# Substitutions in a minibinder modelled against a SocA-like Panacea domain

## The starting design

The target is an antitoxin SocA-like Panacea domain-containing protein from Sphaerotilaceae, possibly represented here by a single domain.

Target sequence: MSYSPSLVANAFVYRGQQAGRKFVHMEVQKLVFFIHAWTLTLLGQSVVSERPEAWEYGPLFSSLYYRLKEFEAKPVDMLPEFHPETCEFVPLIPSRQDKRFWFYVDQILDRYGKLSRYQLSALAHPPGGPWEETRNAKVVVMRDEVIRRHYAKKVSHAPTG

Starting binder sequence: DDDDDDDDDDSEAEVEGLLFQLFISIDENPEEVAELVEKLIEIIRKFDPDEKKRAAEVIRRFMKVADNADNSESMKKVLRELLEEAEK

Predicted structure:
Amino acid sequence: MSYSPSLVANAFVYRGQQAGRKFVHMEVQKLVFFIHAWTLTLLGQSVVSERPEAWEYGPLFSSLYYRLKEFEAKPVDMLPEFHPETCEFVPLIPSRQDKRFWFYVDQILDRYGKLSRYQLSALAHPPGGPWEETRNAKVVVMRDEVIRRHYAKKVSHAPTG
Amino acid sequence: DDDDDDDDDDSEAEVEGLLFQLFISIDENPEEVAELVEKLIEIIRKFDPDEKKRAAEVIRRFMKVADNADNSESMKKVLRELLEEAEK
């Protein structure tokens, strides 16, 4: 199952609230990018329903940018989403019955959730990575093949015992 | 209404999740990687034969990702050890 960037962002904000961790706009963008990149690469299909774009300061999801920019530099709260049964905009998260999705959210938070926004940014657009390749090709959308190729290479650095 | 298979998807999802964590943590502290491998081995040992079969399928999928990466020999060794346990 794949979810909109806003719903995935809400999942990270929700888990952050449970753990007493607050995220600002660009931290949320990077967390959503990391779950996108790793699920795309390791599972063959991303849990995020849109593709990221290679903007000047790193990868991000443009639809999510316009939703989160109202928070400016303040911590993000969960975004209202349209509830089809009540016809109201209320904070929604992906179904808790989607155990696989929530496992991936938790694993991304375990790896990245304690990093500073500067560390997250550096990891999201390292030299020679998919963001730089996209920028050099003078395109905006970060293509699945580009992300998958670069993230597959990350598994080549296992520590030797 | 789940009398088909009680924990079929849960066991496969658990292995998949831990392998996902292993892959995204690969360039971290060797102690953290070793702990994840030990946890995976312990979990696989407790699986019944059908769960072990499904775990082996998940492990093979991750081996294909490692095969597409340059210089992935250490990860491949870890994955082979896990697969060996699942095939017992």

No binder described here has been made or assayed; all structures and binding effects are computed.

The 88-residue binder lays its first helix against a helical face of the target. Binder F20 sits among target W38, T39, L42, Y104, Q107 and I108, with binder F23 and I24 alongside. Binder E16 forms a salt bridge with target R100 and a hydrogen bond with Y104, while other parts of the binder meet the target's tail, from V155 to P159. Each variant is built on, and compared with, the current lead, initially this design.

## D to E at position 5, I to P at position 26, S to G at position 74

This variant is predicted to bind better and becomes the current lead. In the binder's loop, P26 rests against target R111, whereas I26 met A158 and P159. G74 only grazes the tail, and position 5 remains without a steady contact. Binder E28 loses its salt bridge to R111, but F23 gains a backbone hydrogen bond to target S156, and binder V33 and M75 reach the tail. Proline may stiffen the loop usefully, although no substitution is isolated.

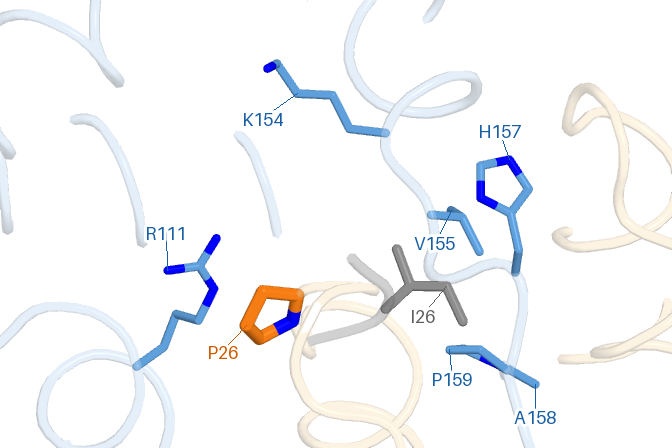
I to P at position 26, with the old side chain gray, the new one orange and target residues, including R111, A158 and P159, blue. In every panel, a dashed line is a polar contact in that particular model; the description keeps to bonds found in a majority of the models.

## P to Y at position 26

The modelled interaction gets weaker, and P26 stays. Tyrosine trades target R111 for H157, A158 and P159, and the pose shifts. Binder F23 and I24 lose their backbone hydrogen bonds to S156 and R111, suggesting that proline supports a loop shape that favors them.

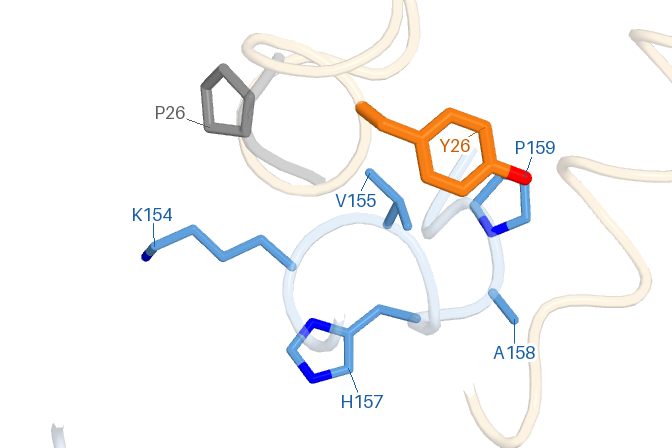
P to Y at position 26 near target H157, A158 and P159, with the earlier binder overlaid on the new pose.

## E to Q at position 12, F to Y at position 20, P to L at position 30

A large predicted loss rules out this variant. It cannot be placed reliably on the target, so its contacts are unknown. In the current lead, E12 has no steady partner, P30 touches target P159, and F20 occupies a largely hydrophobic pocket. A hydroxyl could be costly to bury there, but the other substitutions may contribute.

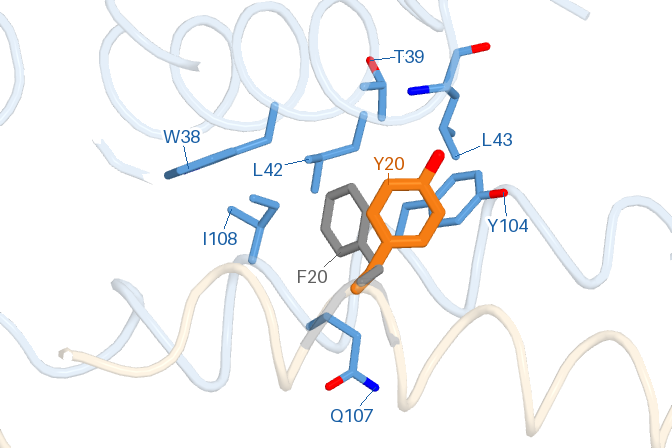
F to Y at position 20 among target W38, L42 and Y104, with the variant overlaid on the earlier pose.

## E to D at position 16

The substitution is predicted to be harmless but brings no gain, so E16 stays. The shorter aspartate loses target L43 and the salt bridge to R100, yet still touches R100 and hydrogen-bonds to Y104. That particular salt bridge appears dispensable.

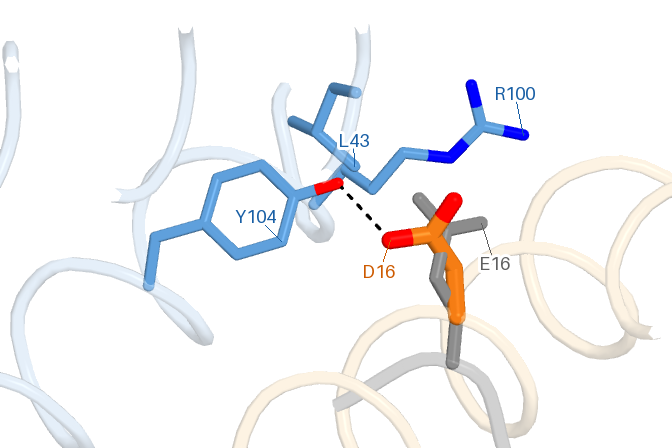
E to D at position 16 beside target L43, R100 and Y104.

## E to K at position 12, E to L at position 16, D to E at position 27

This combination is far inferior by the score and is discarded. K12 brings a positive charge near target R100, while L16 contacts L43, R100 and Y104 but offers no salt bridge or side-chain hydrogen bond. E27 loses the hydrogen bonds that D27 made to target S156 and H157, and binder F23 loses its backbone bond. Repulsion and missing polar bonds plausibly act together.

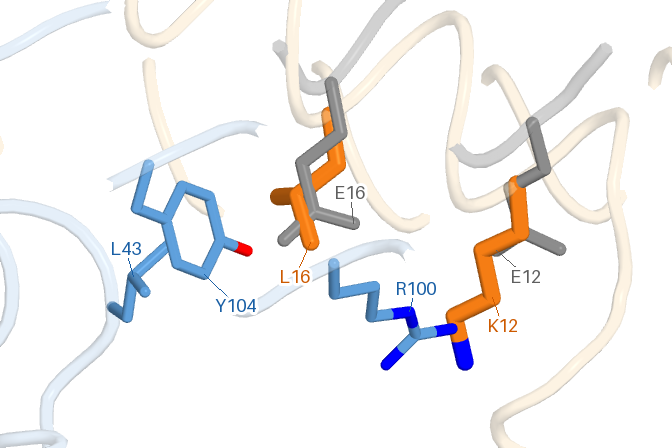
E to L at position 16 and E to K at position 12, with target L43, R100 and Y104.

## E to N at position 16

Asparagine is predicted to be harmful and is not kept. It preserves the hydrogen bond to target Y104 but loses L43 and R100. Since the similarly sized aspartate is tolerated, negative charge near R100 probably matters even without a salt bridge.

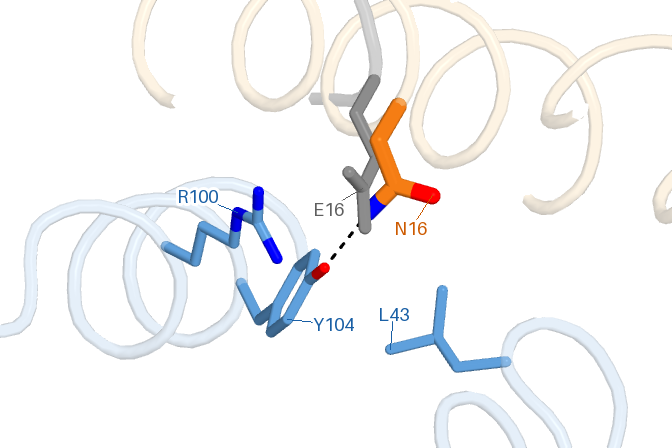
E to N at position 16 beside target L43, R100 and Y104.

## I to W at position 24, D to E at position 27, V to E at position 33

Predicted binding is about the same, and the current lead stands. W24 retains target W38, Q107 and R111 and adds I108. E27 has no steady partner, and E33 gives up A158, merely brushing H157. The pose shifts, and binder F23 loses its bond to S156. Added packing may offset the looser hold on the tail.

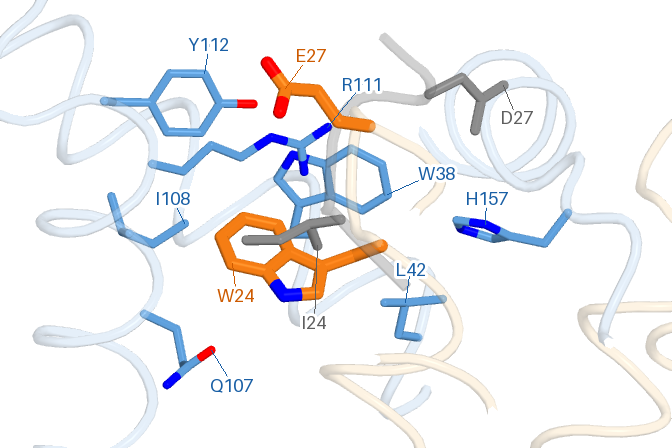
I to W at position 24 and D to E at position 27, with target W38, I108, R111 and H157.

## F to W at position 20, I to L at position 24, D to E at position 27

The variant is predicted to bind worse and is set aside. W20 reaches target L43 and F103 but loses I108, L24 loses Q107, and E27 hardly meets the tail. Hydrogen bonds from binder E16 to Y104 and from F23 to S156 disappear. The larger ring may disturb how the helix seats, though its effect is not isolated.

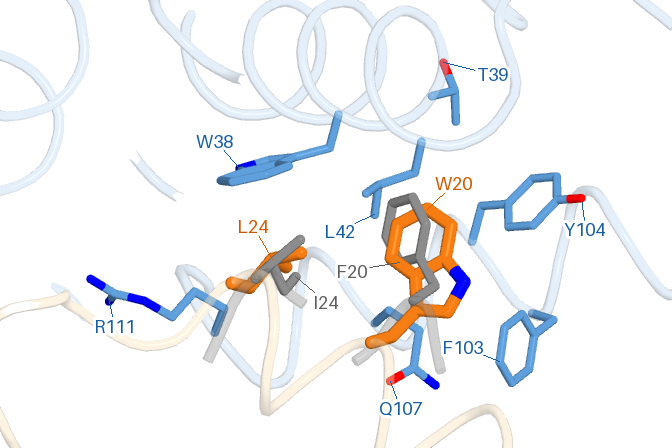
F to W at position 20 and I to L at position 24, with target W38, F103, Y104 and Q107.

## N to D at position 71

The score is essentially unchanged, so N71 remains. This loop position is peripheral: asparagine skims target H157, and aspartate skims S156 and T160. Binder M75 loses contact with A158 at no evident cost.

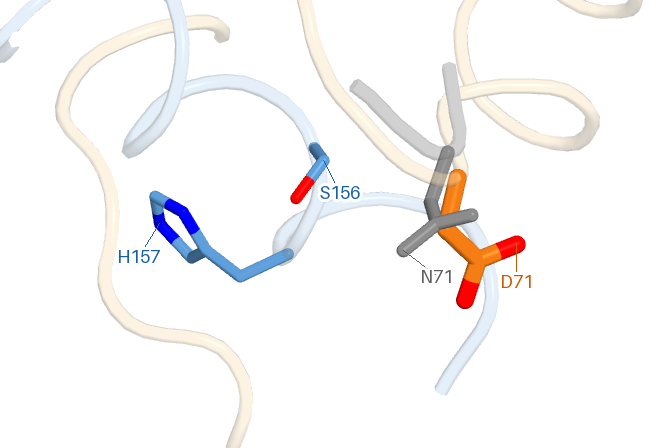
N to D at position 71 near target S156 and H157.

## A to L at position 13, F to L at position 20, L to V at position 22

The modelled interaction gets much weaker, and the variant is dropped. L13 adds target K99 and R100 to alanine's contact with F103, while position 22 remains marginal to S156. L20 retains only L42 and Q107, losing W38, T39, Y104 and I108. An underfilled pocket is the likeliest explanation, though not the only possible one.

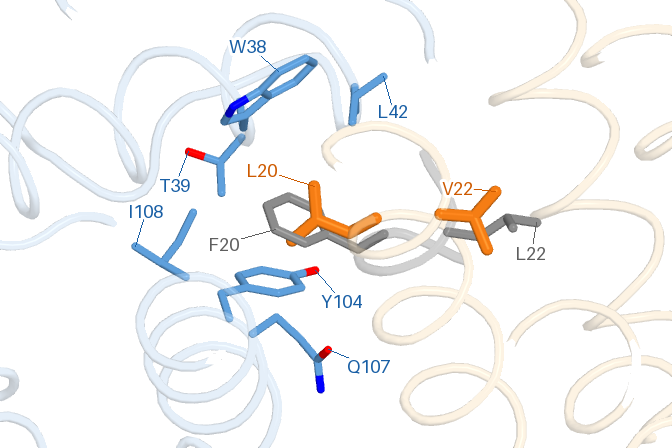
F to L at position 20 and L to V at position 22, with target W38, L42, Y104 and Q107.

## P to A at position 30

Alanine is predicted to be helpful and enters the current lead. Both residues touch target P159, so the contacts do not explain the gain. Alanine may better suit the binder's second helix, where this position lies.

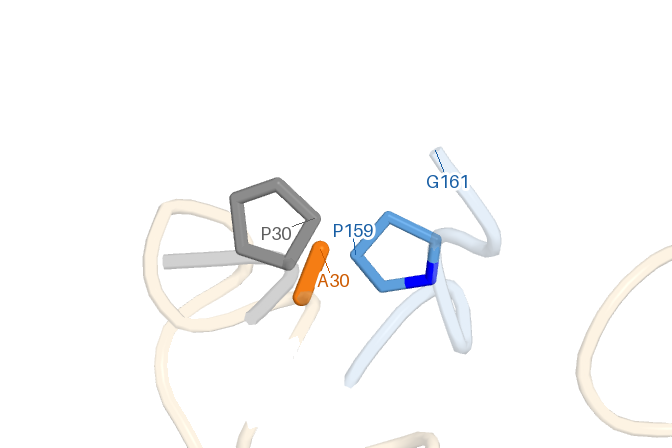
P to A at position 30 near target P159 and G161.

## A to E at position 13, S to Q at position 25, S to G at position 72

These substitutions give a predicted gain and are carried forward together. E13 only grazes target R100, against which alanine rested, and position 72 has no steady contact before or after. Q25 lacks serine's backbone hydrogen bond to target S156, and binder D27 also loses its bond there. The contacts offer no clear explanation, although extra negative charge near R100 could help.

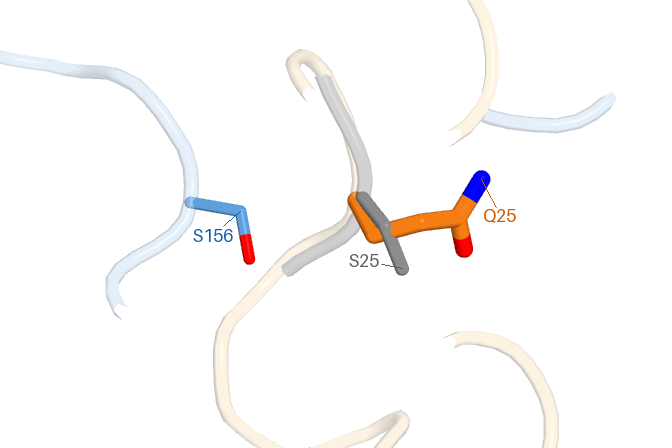
S to Q at position 25 beside target S156.

## Q to K at position 21

Lysine is predicted to be harmless, with no advantage, so Q21 is retained. It still lies against target Q107 but loses glutamine's hydrogen bond, which therefore seems to contribute little.

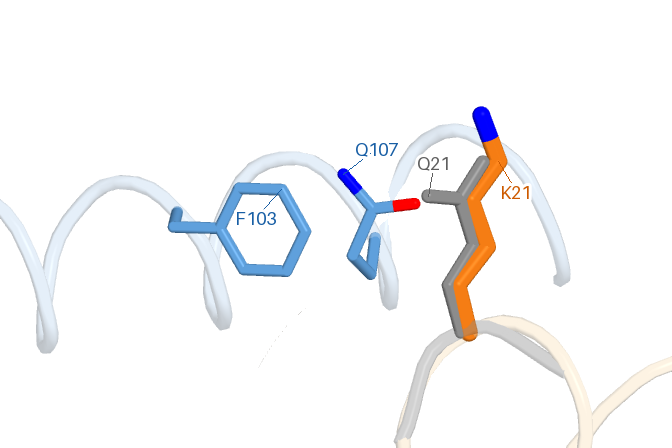
Q to K at position 21 near target F103 and Q107.

## V to I at position 78

This variant is superior by the score and becomes the current lead. Position 78, in the fourth helix, has only glancing contact with the target, first at A158 and now at H157. Binder Q25 gains packing and a backbone hydrogen bond with H157, and D27 regains its bond to S156. Binder F23 loses its backbone bond, and V33 leaves A158 and P159. The larger side chain may act indirectly, reseating the tail.

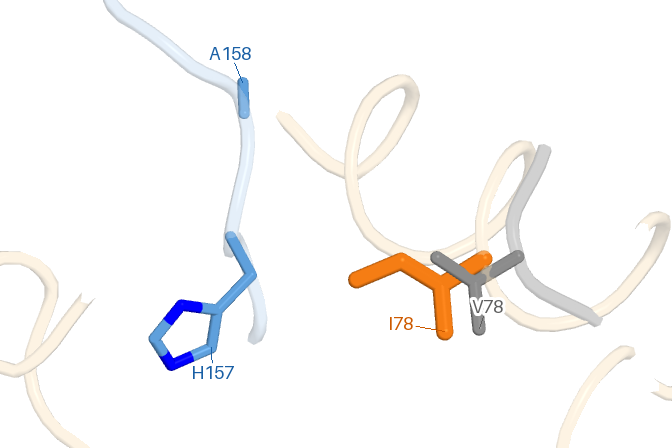
V to I at position 78 near target H157 and A158.

## D to S at position 1

The modelled interaction is effectively unaltered, and D1 stays. Neither residue at this end of the binder makes steady contact with the target.

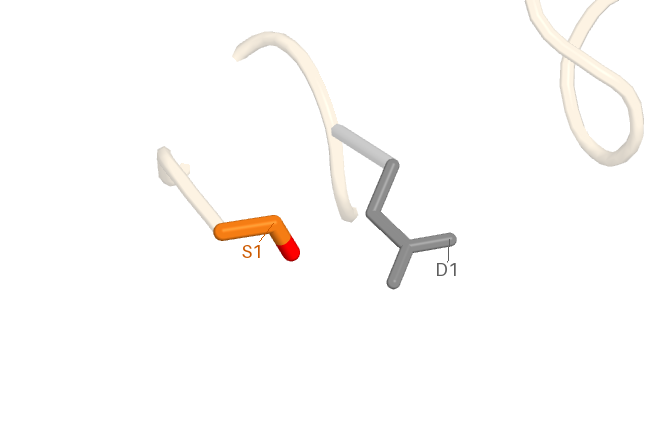
D to S at position 1, with the earlier binder overlaid on the new pose and no target residue close enough to draw.

## A to F at position 69

Phenylalanine is predicted to be very harmful and is rejected. Alanine in this loop nestles against target K153 and V155, whereas the ring meets A152 instead. The bonds from binder Q25 to H157 and from D27 to S156 vanish, suggesting that the added bulk displaces the tail.

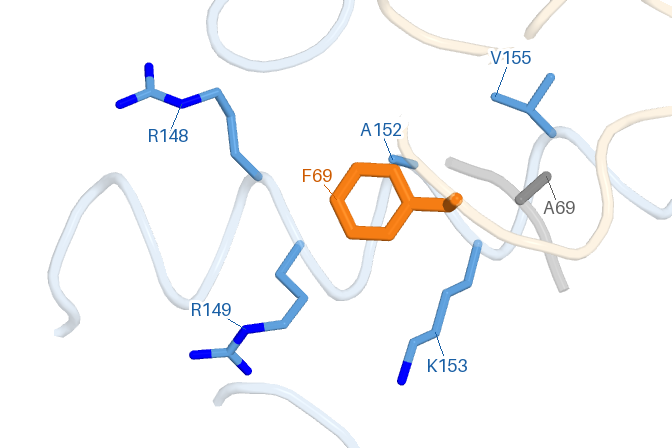
A to F at position 69 beside target A152, K153 and V155.

## The final design

The best design is the variant that introduces I78, and it also carries E5, E13, Q25, P26, A30, G72 and G74. It is predicted to bind far better than the starting design, with a confidently modelled interface.

Final binder sequence: DDDDEDDDDDSEEEVEGLLFQLFIQPDENAEEVAELVEKLIEIIRKFDPDEKKRAAEVIRRFMKVADNADNGEGMKKILRELLEEAEK

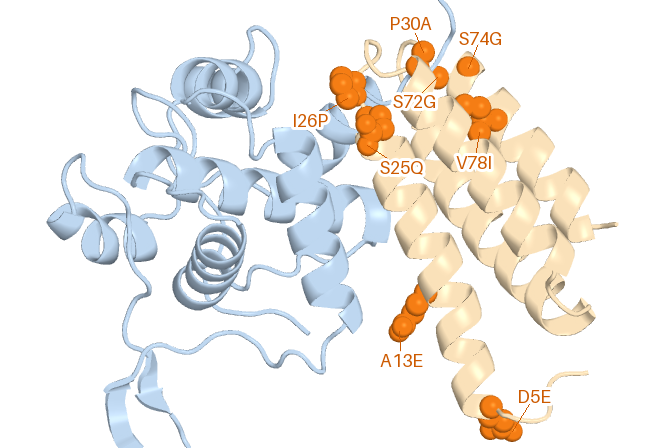
The final complex, with the target pale blue, the binder pale orange and side chains that differ from the start as orange spheres.

## What the target wants from a binder

The predictions favor a helix that presents phenylalanine at binder position 20 to the pocket around target W38, L42 and Y104, supported by hydrophobic residues at 23 and 24. Every variant replacing F20 fares worse, although each includes other substitutions. Position 16 favors an acid, E or D, that lies near target R100 and hydrogen-bonds to Y104.

Along the target's tail, the predictions favor small alanine at binder position 69, alanine over proline at 30 and isoleucine over valine at 78. Binder Q25, D27, D70 and M75 hold this stretch through hydrogen bonds, mostly involving backbone atoms, with P26 beside target R111. They disfavor bulky aromatics at 26 and 69, a neutral residue at 16 and, less certainly, positive charge near R100.